# Nanobody design against a Mytilus fatty-acid binding domain protein

The target is the cytosolic fatty-acid binding proteins domain-containing protein from Mytilus.

Target sequence: MSSDEMKEKFEGKWKVYKSENLDEILKALEIGFPLRKIAAQFSPVHTITIDGRKINLIIEAGPKKKEEDFLLDAEVDKKTEDGRDGKCMTTYTDGVWTTLTTPNDTTKSAITVTRVIQGGDLVMTISRGDVTGKRIFKRT

Starting nanobody, numbered sequentially: QVQLVESGGGLVQPGRSLRLSCAASGYTLRIIYMAWYRQAPGKQRELVASIFGGRIIRYADSVKGRFTISRDNGKNTVYLQMNSLKPEDTAVYYCNVNGNSYWGQGTQVTVSS

The two are predicted to dock like this:
């Protein structure tokens, strides 16, 4: 089953060790300067738990902790970082875990996050509009 | 660069059908999401229908049962079959790819007796 493969590959703890274009993608996500500073100053740890089609993600960066839930092959309500309403859709296909978060406000671009395992590392790519950033994690 | 070309609009009487199509080109990233939006004069652009990963299909309540979204997997083309058209469906229809904020010129649909 695709969820069993996803659990084998992604479940566990991951610590970021390389980032590309981080500040620009955080700006495109409309994340304010205080939180952008924390994201750049600390090496976040992502803890991924997968139970069937449910994915739980805990992000820890210094004093900050964030928890997110995803549901494979479903649309769920989700607030964007600026507190506005949106929808999040999640799929796992051909080894790629993809989320698309679409703000209800059509003047704002959706946020796409892909996660793939490459050479034992988790490679996370974040895009909004024409801005793309990347974070690469080692299993810990 | 991305280009979106919508077609298939026109002037039709209430109760008739139209089929819209949209071709997307210039994409180097995987297209996982395709959608149709519409905008009537003086109103905000609203989602009409979307398809994500070929499995998650969503419709606006006002079009459920009348409109059908579909995608050609071998082509970056999305379709909207619009049946039982009503004057309230009058709008410019736009396609969208991956939720980008880039929009084409759209195709006008006018439903009038």
């Amino acid at each position: 089953m695709s969820s069993d493969e996803m659990k084998e590959k992604f479940e566990g703890k991951w610590k970021v060790y390389k980032s590309e274009n981080l500040d620009e993608i955080l700006k495109a996500l409309e994340i304010g300067f205080p939180l952008r500073k924390i994201a750049a100053q600390f090496s976040p740890v992502h803890t991924i738990t997968i139970d069937g089609r449910k994915i739980n993600l805990i992000i820890e960066a210094g004093p900050k902790k964030k928890e997110e839930d995803f549901l494979l092959d479903a649309e769920v309500d989700k607030k964007t970082e600026d507190g506005r309403d949106g929808k999040c859709m999640t799929t796992y296909t051909d080894g790629v875990w993809t989320t698309l978060t679409t703000p209800n406000d059509t003047t704002k671009s959706a946020i796409t996050v892909t996660r793939v395992i490459q050479g034992g590392d988790l490679v996370m790519t974040i895009s909004r509009g024409d801005v793309t950033g990347k974070r690469i994690f080692k299993r810990t | 660069q991305v280009q979106l070309v919508e077609s298939g609009g026109g002037l039709v009487q209430p109760g008739r059908s139209l089929r819209l199509s949209c071709a997307a080109s210039g994409y180097t990233l995987r297209i996982i999401y395709m959608a149709w939006y519409r905008q009537a004069p003086g109103k905000q652009r609203e989602l009409v229908a979307s398809i994500f990963g070929g499995r998650i299909i969503r419709y606006a309540d006002s079009v459920k049962g009348r409109f059908t979204i579909s995608r050609d997997n071998g082509k970056n083309t999305v379709y909207l079959q619009m049946n039982s058209l009503k004057p309230e469906d009058t709008a410019v229809y736009y396609c969208n790819v991956n939720g980008n904020s880039y929009w084409g010129q759209g195709t006008q649909v006018t439903v009038s007796s």

All structures and binding effects described here are computed predictions, and none has been measured.

## The CDR3 and CDR1 contacts

The first candidate has alanine in place of Ser101, in the binder's CDR3, and is predicted to bind better than the starting design. Serine hydrogen-bonds to target Ser109. Alanine gives up the side-chain bond, keeps the backbone bond and packing, and also rests against target Lys108, so the hydroxyl seems dispensable. This becomes the reference, the design on which changes are built and against which they are judged.

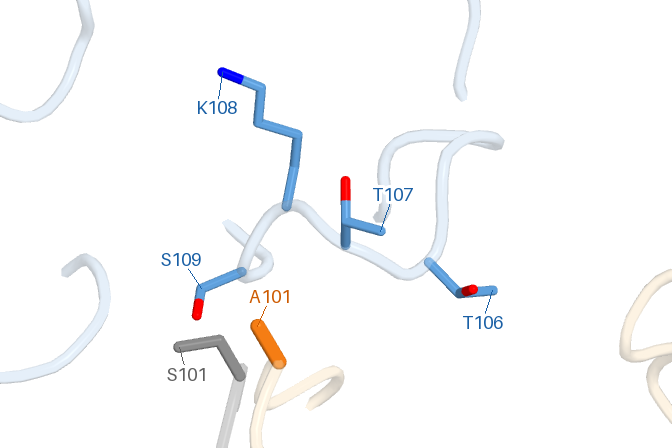
Alanine in place of Ser101 beside target Lys108 and Ser109, with the old side chain gray, the new one orange and target residues blue. Dashes in these pictures mark polar contacts in a single prediction; the text counts only contacts that most of the models share.

With valine in place of Ile32 in CDR1 and isoleucine in place of Gly99 in CDR3, predicted affinity falls sharply. In the reference, Ile32 lies against target Thr98, and Gly99 makes a main-chain hydrogen bond with target Ala110. The candidate has no reliable pose. A branched side chain might obstruct that close backbone approach, though either change could be responsible.

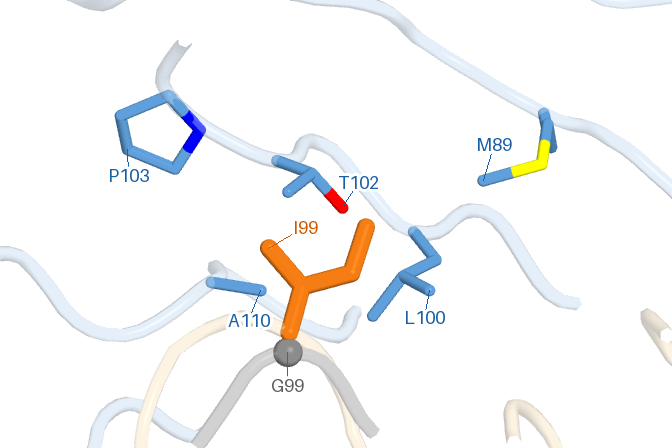
Isoleucine in place of Gly99, overlaid on the reference pose near target Thr102 and Ala110.

Aspartate in place of Ile32, together with asparagine in place of Ala101, comes out behind in the prediction. The new contacts are uncertain, but a carboxylate is probably costly to bury against target Thr98, and asparagine may fit poorly where alanine meets target Lys108 and Ser109.

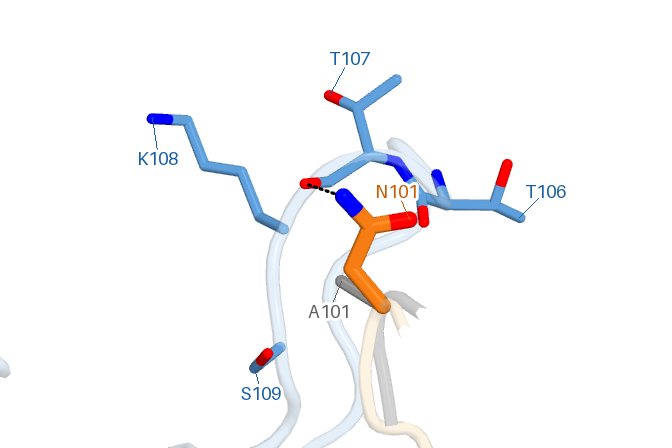
Asparagine in place of Ala101, beside the target loop from Thr106 to Ser109.

## Over the target's Met89 and Leu100

Glutamine in place of Arg30 in CDR1 and glutamate in place of Phe52 in CDR2 are predicted to destabilize the complex greatly. Arg30 only grazes the target, whereas Phe52 covers target Met89, Thr90, Thr91 and Leu100. No dependable pose emerges, but putting a charge on that largely nonpolar patch is the likelier cause.

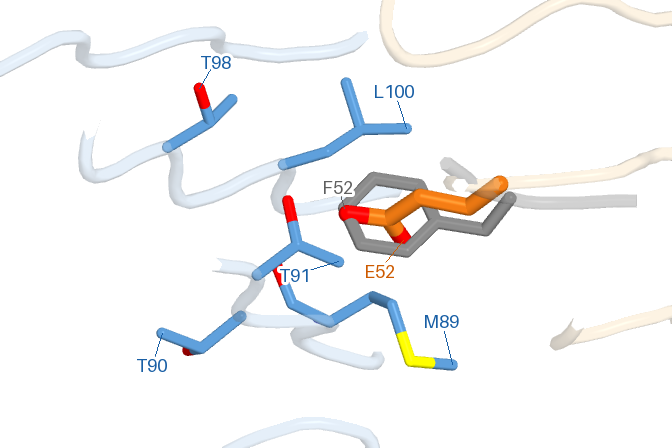
Glutamate in place of Phe52, with target Met89, Thr90, Thr91 and Leu100.

Isoleucine in place of Tyr33, a lone CDR1 change, underperforms in silico. The tyrosine lies against target Met89 and Leu100. A shorter, β-branched residue may not reach as far, although the candidate cannot be placed well enough to tell.

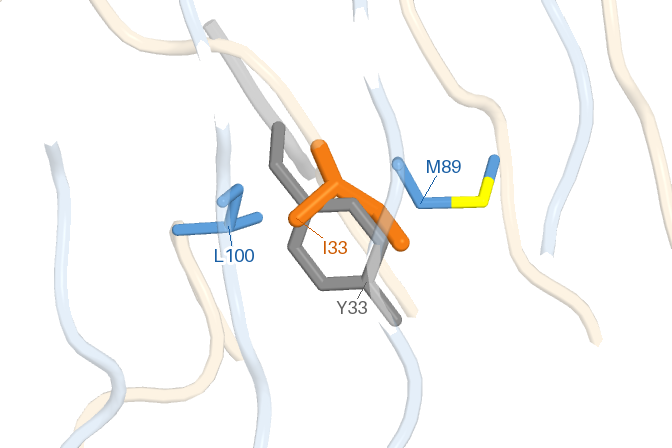
Isoleucine in place of Tyr33, near target Met89 and Leu100.

The next candidate combines aspartate in place of Tyr33, threonine in place of Arg58 and serine in place of Gly99, and is predicted to bind far worse. It removes the ring on target Met89 and Leu100, removes a CDR2 salt bridge to target Glu75, and adds a side chain where the backbone meets target Ala110. With the pose unresolved, any of these could matter.

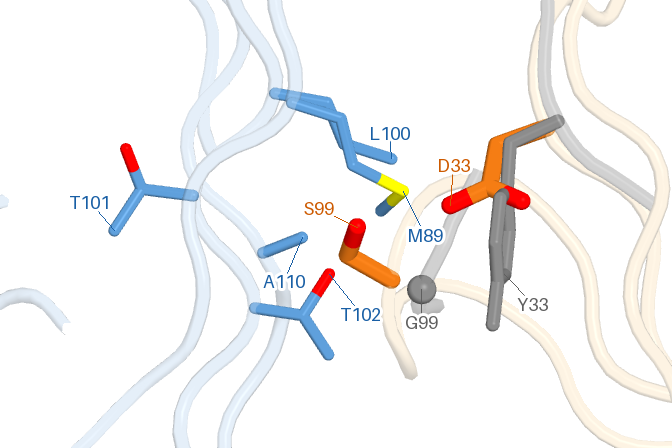
Serine in place of Gly99 and aspartate in place of Tyr33, overlaid on the reference pose near target Met89, Leu100 and Ala110.

With arginine in place of Tyr33 and tyrosine in place of Phe52, predicted affinity rises. Arg33 keeps the contact with target Leu100, plausibly through its long aliphatic stem, but leaves target Met89. Tyr52 stays on Met89 and trades the other phenylalanine contacts for packing and a hydrogen bond with target Glu75, a natural partner for a hydroxyl.

Elsewhere, binder Arg30 gains target Thr93, and binder Ile32 and Asn98 reach target Leu100. Binder Ile56 leaves target Ala74, and binder Ala101 loses its backbone bond to target Ser109. Neither change can take sole credit, and both pass into the new reference.

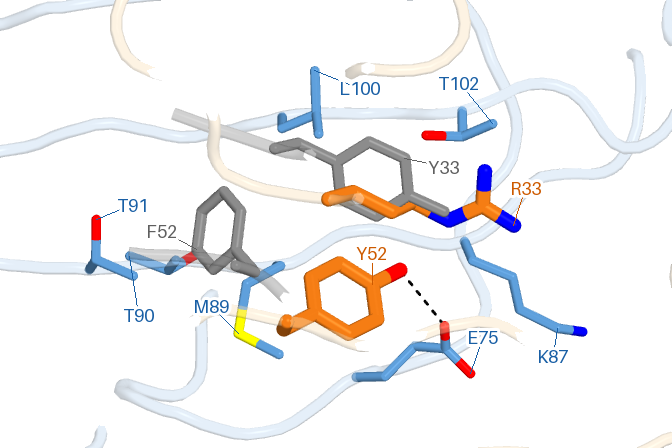
Tyrosine in place of Phe52 and arginine in place of Tyr33, with target Glu75, Met89 and Leu100.

Tyrosine in place of Ile32 comes out far behind in the prediction. Isoleucine fits against target Thr98 and Leu100, while the candidate finds no convincing pose. The larger ring may be hard to accommodate with the surrounding loops as they stand.

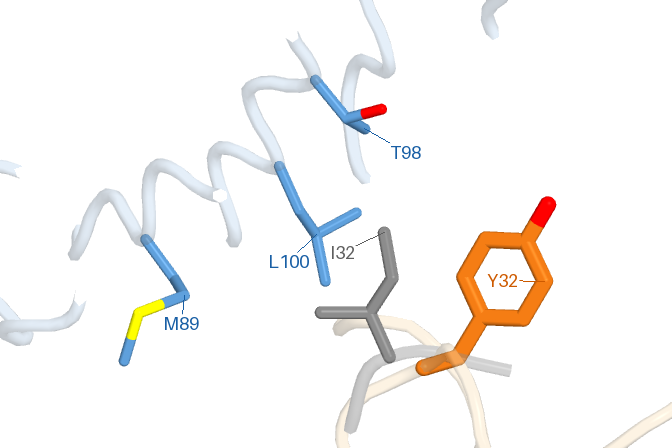
Tyrosine in place of Ile32, overlaid on the reference pose near target Thr98 and Leu100.

## CDR2 and the target's Glu75

A candidate with asparagine in place of Arg30, phenylalanine in place of Tyr52 and lysine in place of Tyr102 is predicted to bind worse. Phe52 holds target Met89 but loses target Glu75, and Asn30 lets go of target Thr93. Position 102, in CDR3, has no lasting contact either way. Binder Asn98 also leaves target Leu100. These losses apparently outweigh binder Ala101 regaining target Lys108 and its backbone bond to target Ser109.

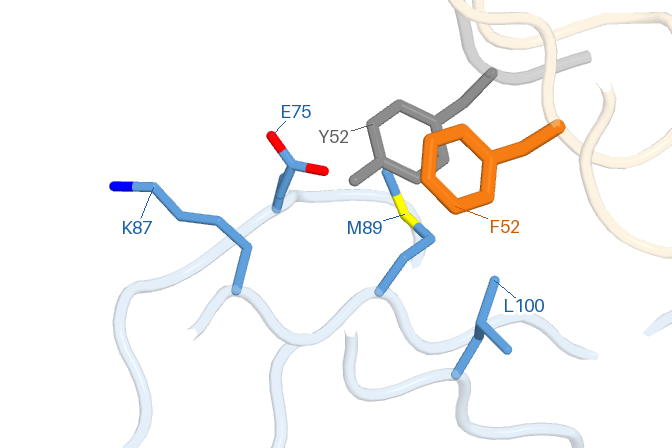
Phenylalanine in place of Tyr52, near target Glu75 and Met89.

Leucine in place of Tyr52 plus tryptophan in place of Ile56 underperforms badly in silico. Leucine cannot hydrogen-bond to target Glu75, and an indole may be too bulky where isoleucine sits on target Asp73 and Met89. Both are inferences, since the new arrangement is uncertain.

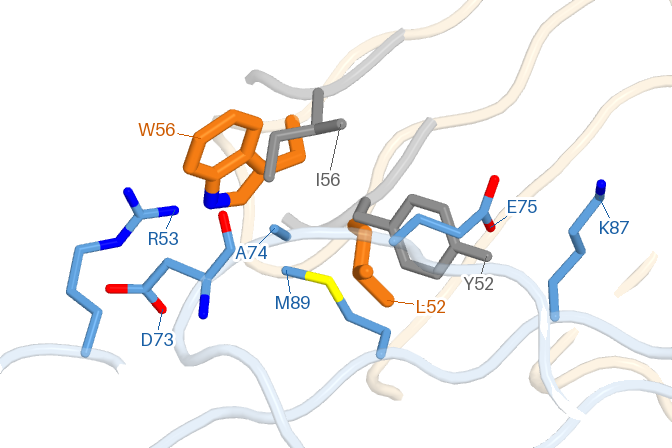
Tryptophan in place of Ile56 and leucine in place of Tyr52, with target Asp73, Glu75 and Met89.

Putting phenylalanine in place of Tyr52 and serine in place of Ala101 makes predicted affinity fall steeply. The hydroxyl facing target Glu75 disappears, another returns beside target Ser109, and no clear pose remains. This is simply the starting design with Arg33, which suggests that the arginine needs Tyr52, Ala101 or both.

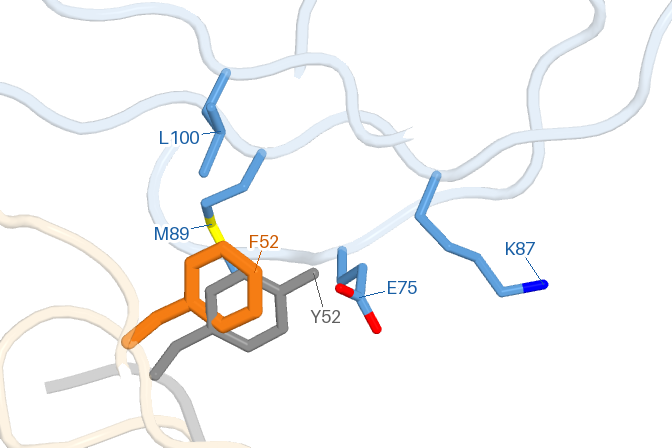
Phenylalanine in place of Tyr52, with target Glu75, Lys87, Met89 and Leu100.

Lysine in place of Ser50 and arginine in place of Tyr52, both in CDR2, are predicted to destabilize the complex severely. Ser50 only brushes target Glu75, and positive charges near that carboxylate might seem complementary. Yet there is no trustworthy pose, perhaps because two long, flexible cations cannot reproduce the ring's fit on target Glu75 and Met89.

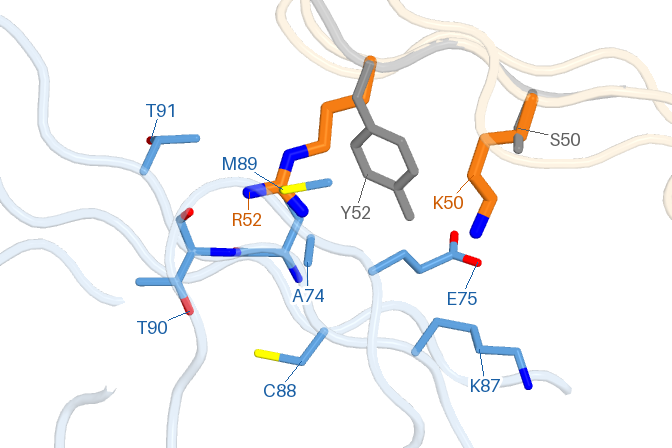
Arginine in place of Tyr52 and lysine in place of Ser50, overlaid on the reference pose near target Glu75, Lys87 and Met89.

## CDR3 beside the target's Ala110

Phenylalanine in place of Arg30, valine in place of Ile32 and arginine in place of Gly99 together come out far behind in the prediction. The original residues meet target Thr93, Thr98, Leu100 and Ala110; their replacements cannot be located reliably. Crowding at the glycine's backbone bond is again plausible, but is not isolated.

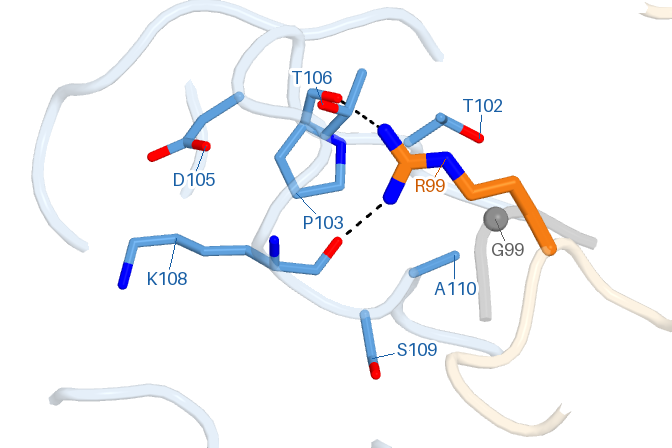
Arginine in place of Gly99, near target Thr102, Ser109 and Ala110.

With histidine in place of both Asn98 and Asn100, the nanobody is predicted to bind much worse. Its Asn98 touches target Leu100, while its Asn100 has no persistent partner. The rings might disturb CDR3 on either side of Gly99, though no firm pose supports this.

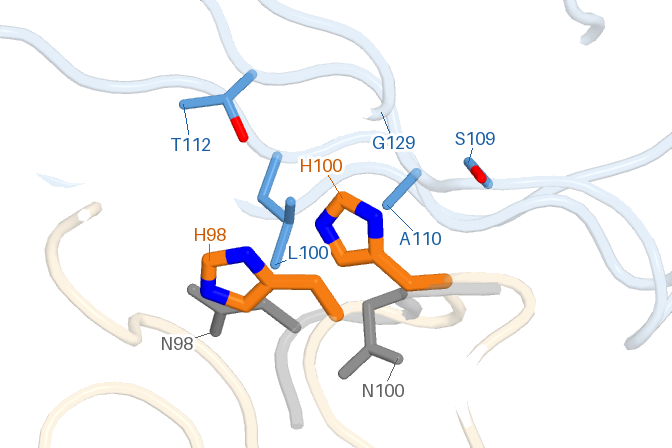
Histidines in place of Asn98 and Asn100, with target Leu100, Ala110 and Thr112.

## Across CDR1 and CDR2

Valine in place of Leu29, paired with phenylalanine in place of Tyr52, underperforms by a wide margin in silico. Leu29, in CDR1, only skims target Thr112. The binding mode is unclear, but the missing bond to target Glu75 or a reshaped CDR1 could contribute.

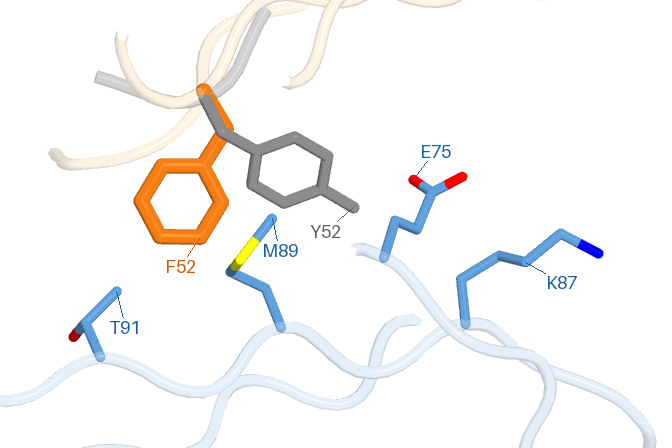
Phenylalanine in place of Tyr52, overlaid on the reference pose near target Glu75 and Met89.

With phenylalanine in place of Tyr52, leucine in place of Ile56 and proline in place of Asn100, predicted affinity falls a long way. No settled pose results. Besides the loss of the hydroxyl for target Glu75, leucine changes the shape offered to target Asp73 and Met89, and proline may constrain CDR3 unfavorably.

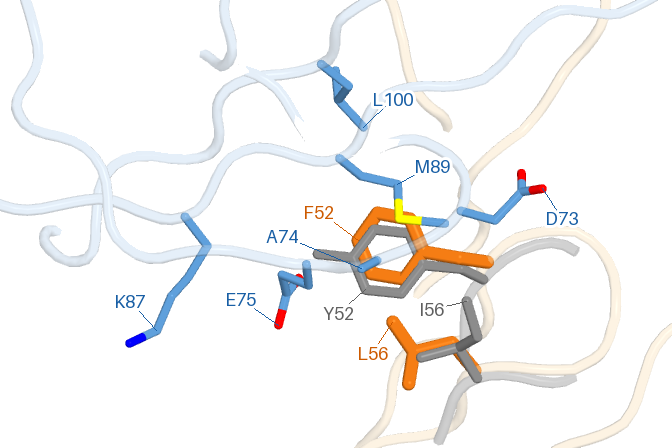
Phenylalanine in place of Tyr52 and leucine in place of Ile56, with target Asp73, Glu75 and Met89.

Asparagine in place of Arg30, phenylalanine in place of Tyr52 and alanine in place of Ile57 come out about level in the prediction, and the reference stays. The nanobody docks differently. Position 30 moves from target Thr93 to Leu71, and position 52 moves from target Glu75 and Met89 to Thr49, Asp51, Lys54, Ile55 and Asn56. Binder position 57 has no stable contact in either pose. The tie therefore says little about the original site.

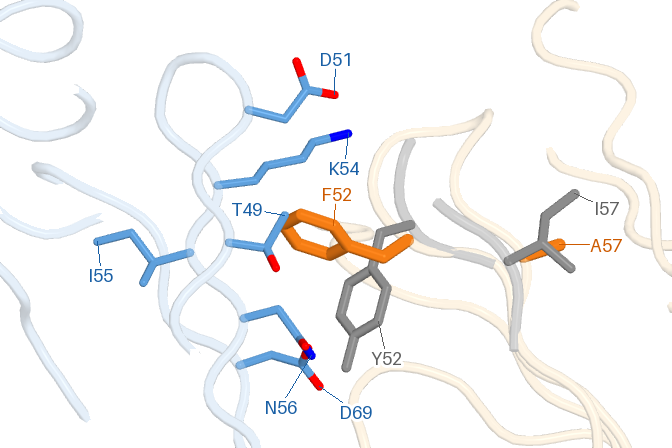
Phenylalanine in place of Tyr52 and alanine in place of Ile57, with the reference binder overlaid on the new pose near target Thr49, Asp51 and Lys54.

Glycine in place of Leu29, tyrosine in place of Ile32 and glycine in place of Arg55 come out ahead in the prediction, and all are kept. Tyr32 retains target Thr98 and exchanges target Leu100 for Thr112. Neither glycine contacts the target steadily; nor does Arg55 in the preceding reference, despite its salt bridge to target Asp73 at the start. Binder Arg45, Arg58 and Ala101 gain packing against target Thr106, Glu75 and Lys108, respectively, while binder Arg30 and Asn98 leave target Thr93 and Leu100.

Since Tyr32 alone is predicted to bind far worse, its effect depends on one or both glycines. Removing Leu29 may make room for the ring near target Thr112.

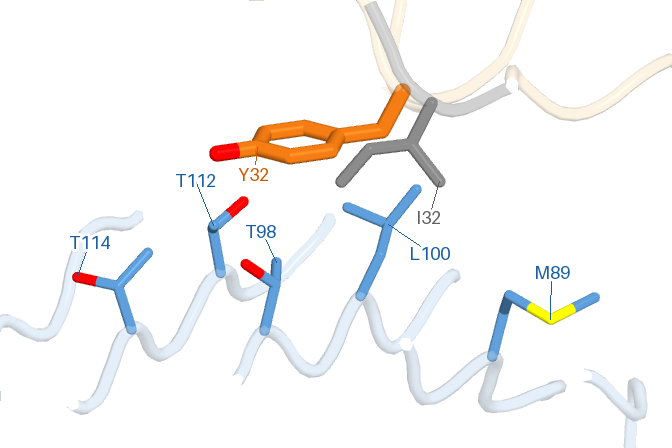
Tyrosine in place of Ile32, with target Thr98, Leu100 and Thr112.

## The whole interface

This candidate is the best overall and is predicted to bind far better than the start, with a confidently modelled interface. It carries Gly29, Tyr32, Arg33, Tyr52, Gly55 and Ala101.

Final sequence: QVQLVESGGGLVQPGRSLRLSCAASGYTGRIYRMAWYRQAPGKQRELVASIYGGGIIRYADSVKGRFTISRDNGKNTVYLQMNSLKPEDTAVYYCNVNGNAYWGQGTQVTVSS

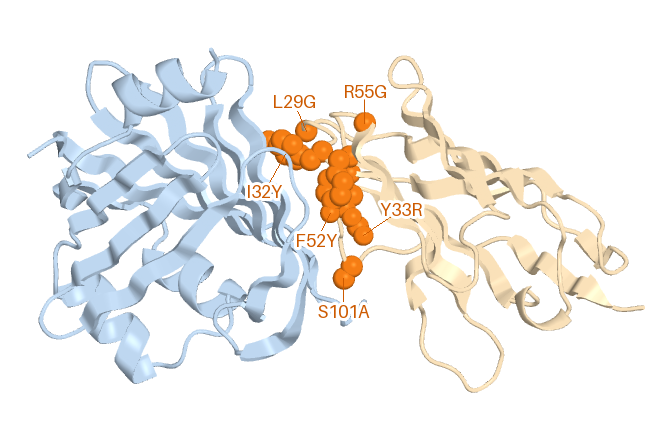
The final complex, with the target pale blue, the binder pale orange and side chains that differ from the start as orange spheres.

On the target's strands, the predictions favor long or aromatic side chains: binder Tyr32 on Thr98 and Thr112, when accompanied by the new glycines, and binder Arg33 on Leu100, alongside Tyr52. That tyrosine offers a ring to target Met89 and a hydroxyl to target Glu75, which also pairs with binder Arg58. Binder Ile56 adds compact packing on target Asp73 and Met89.

Along the target loop from Thr106 to Ala110, they favor small residues, binder Gly99 and Ala101, that bond through the backbone, while framework Tyr37, Arg45 and Trp103 gather around target Thr106. They argue against acidic residues at binder positions 32, 33 and 52, added bulk at 99, and loss of the Tyr52 hydroxyl, although those warnings rest on candidates carrying several changes at once.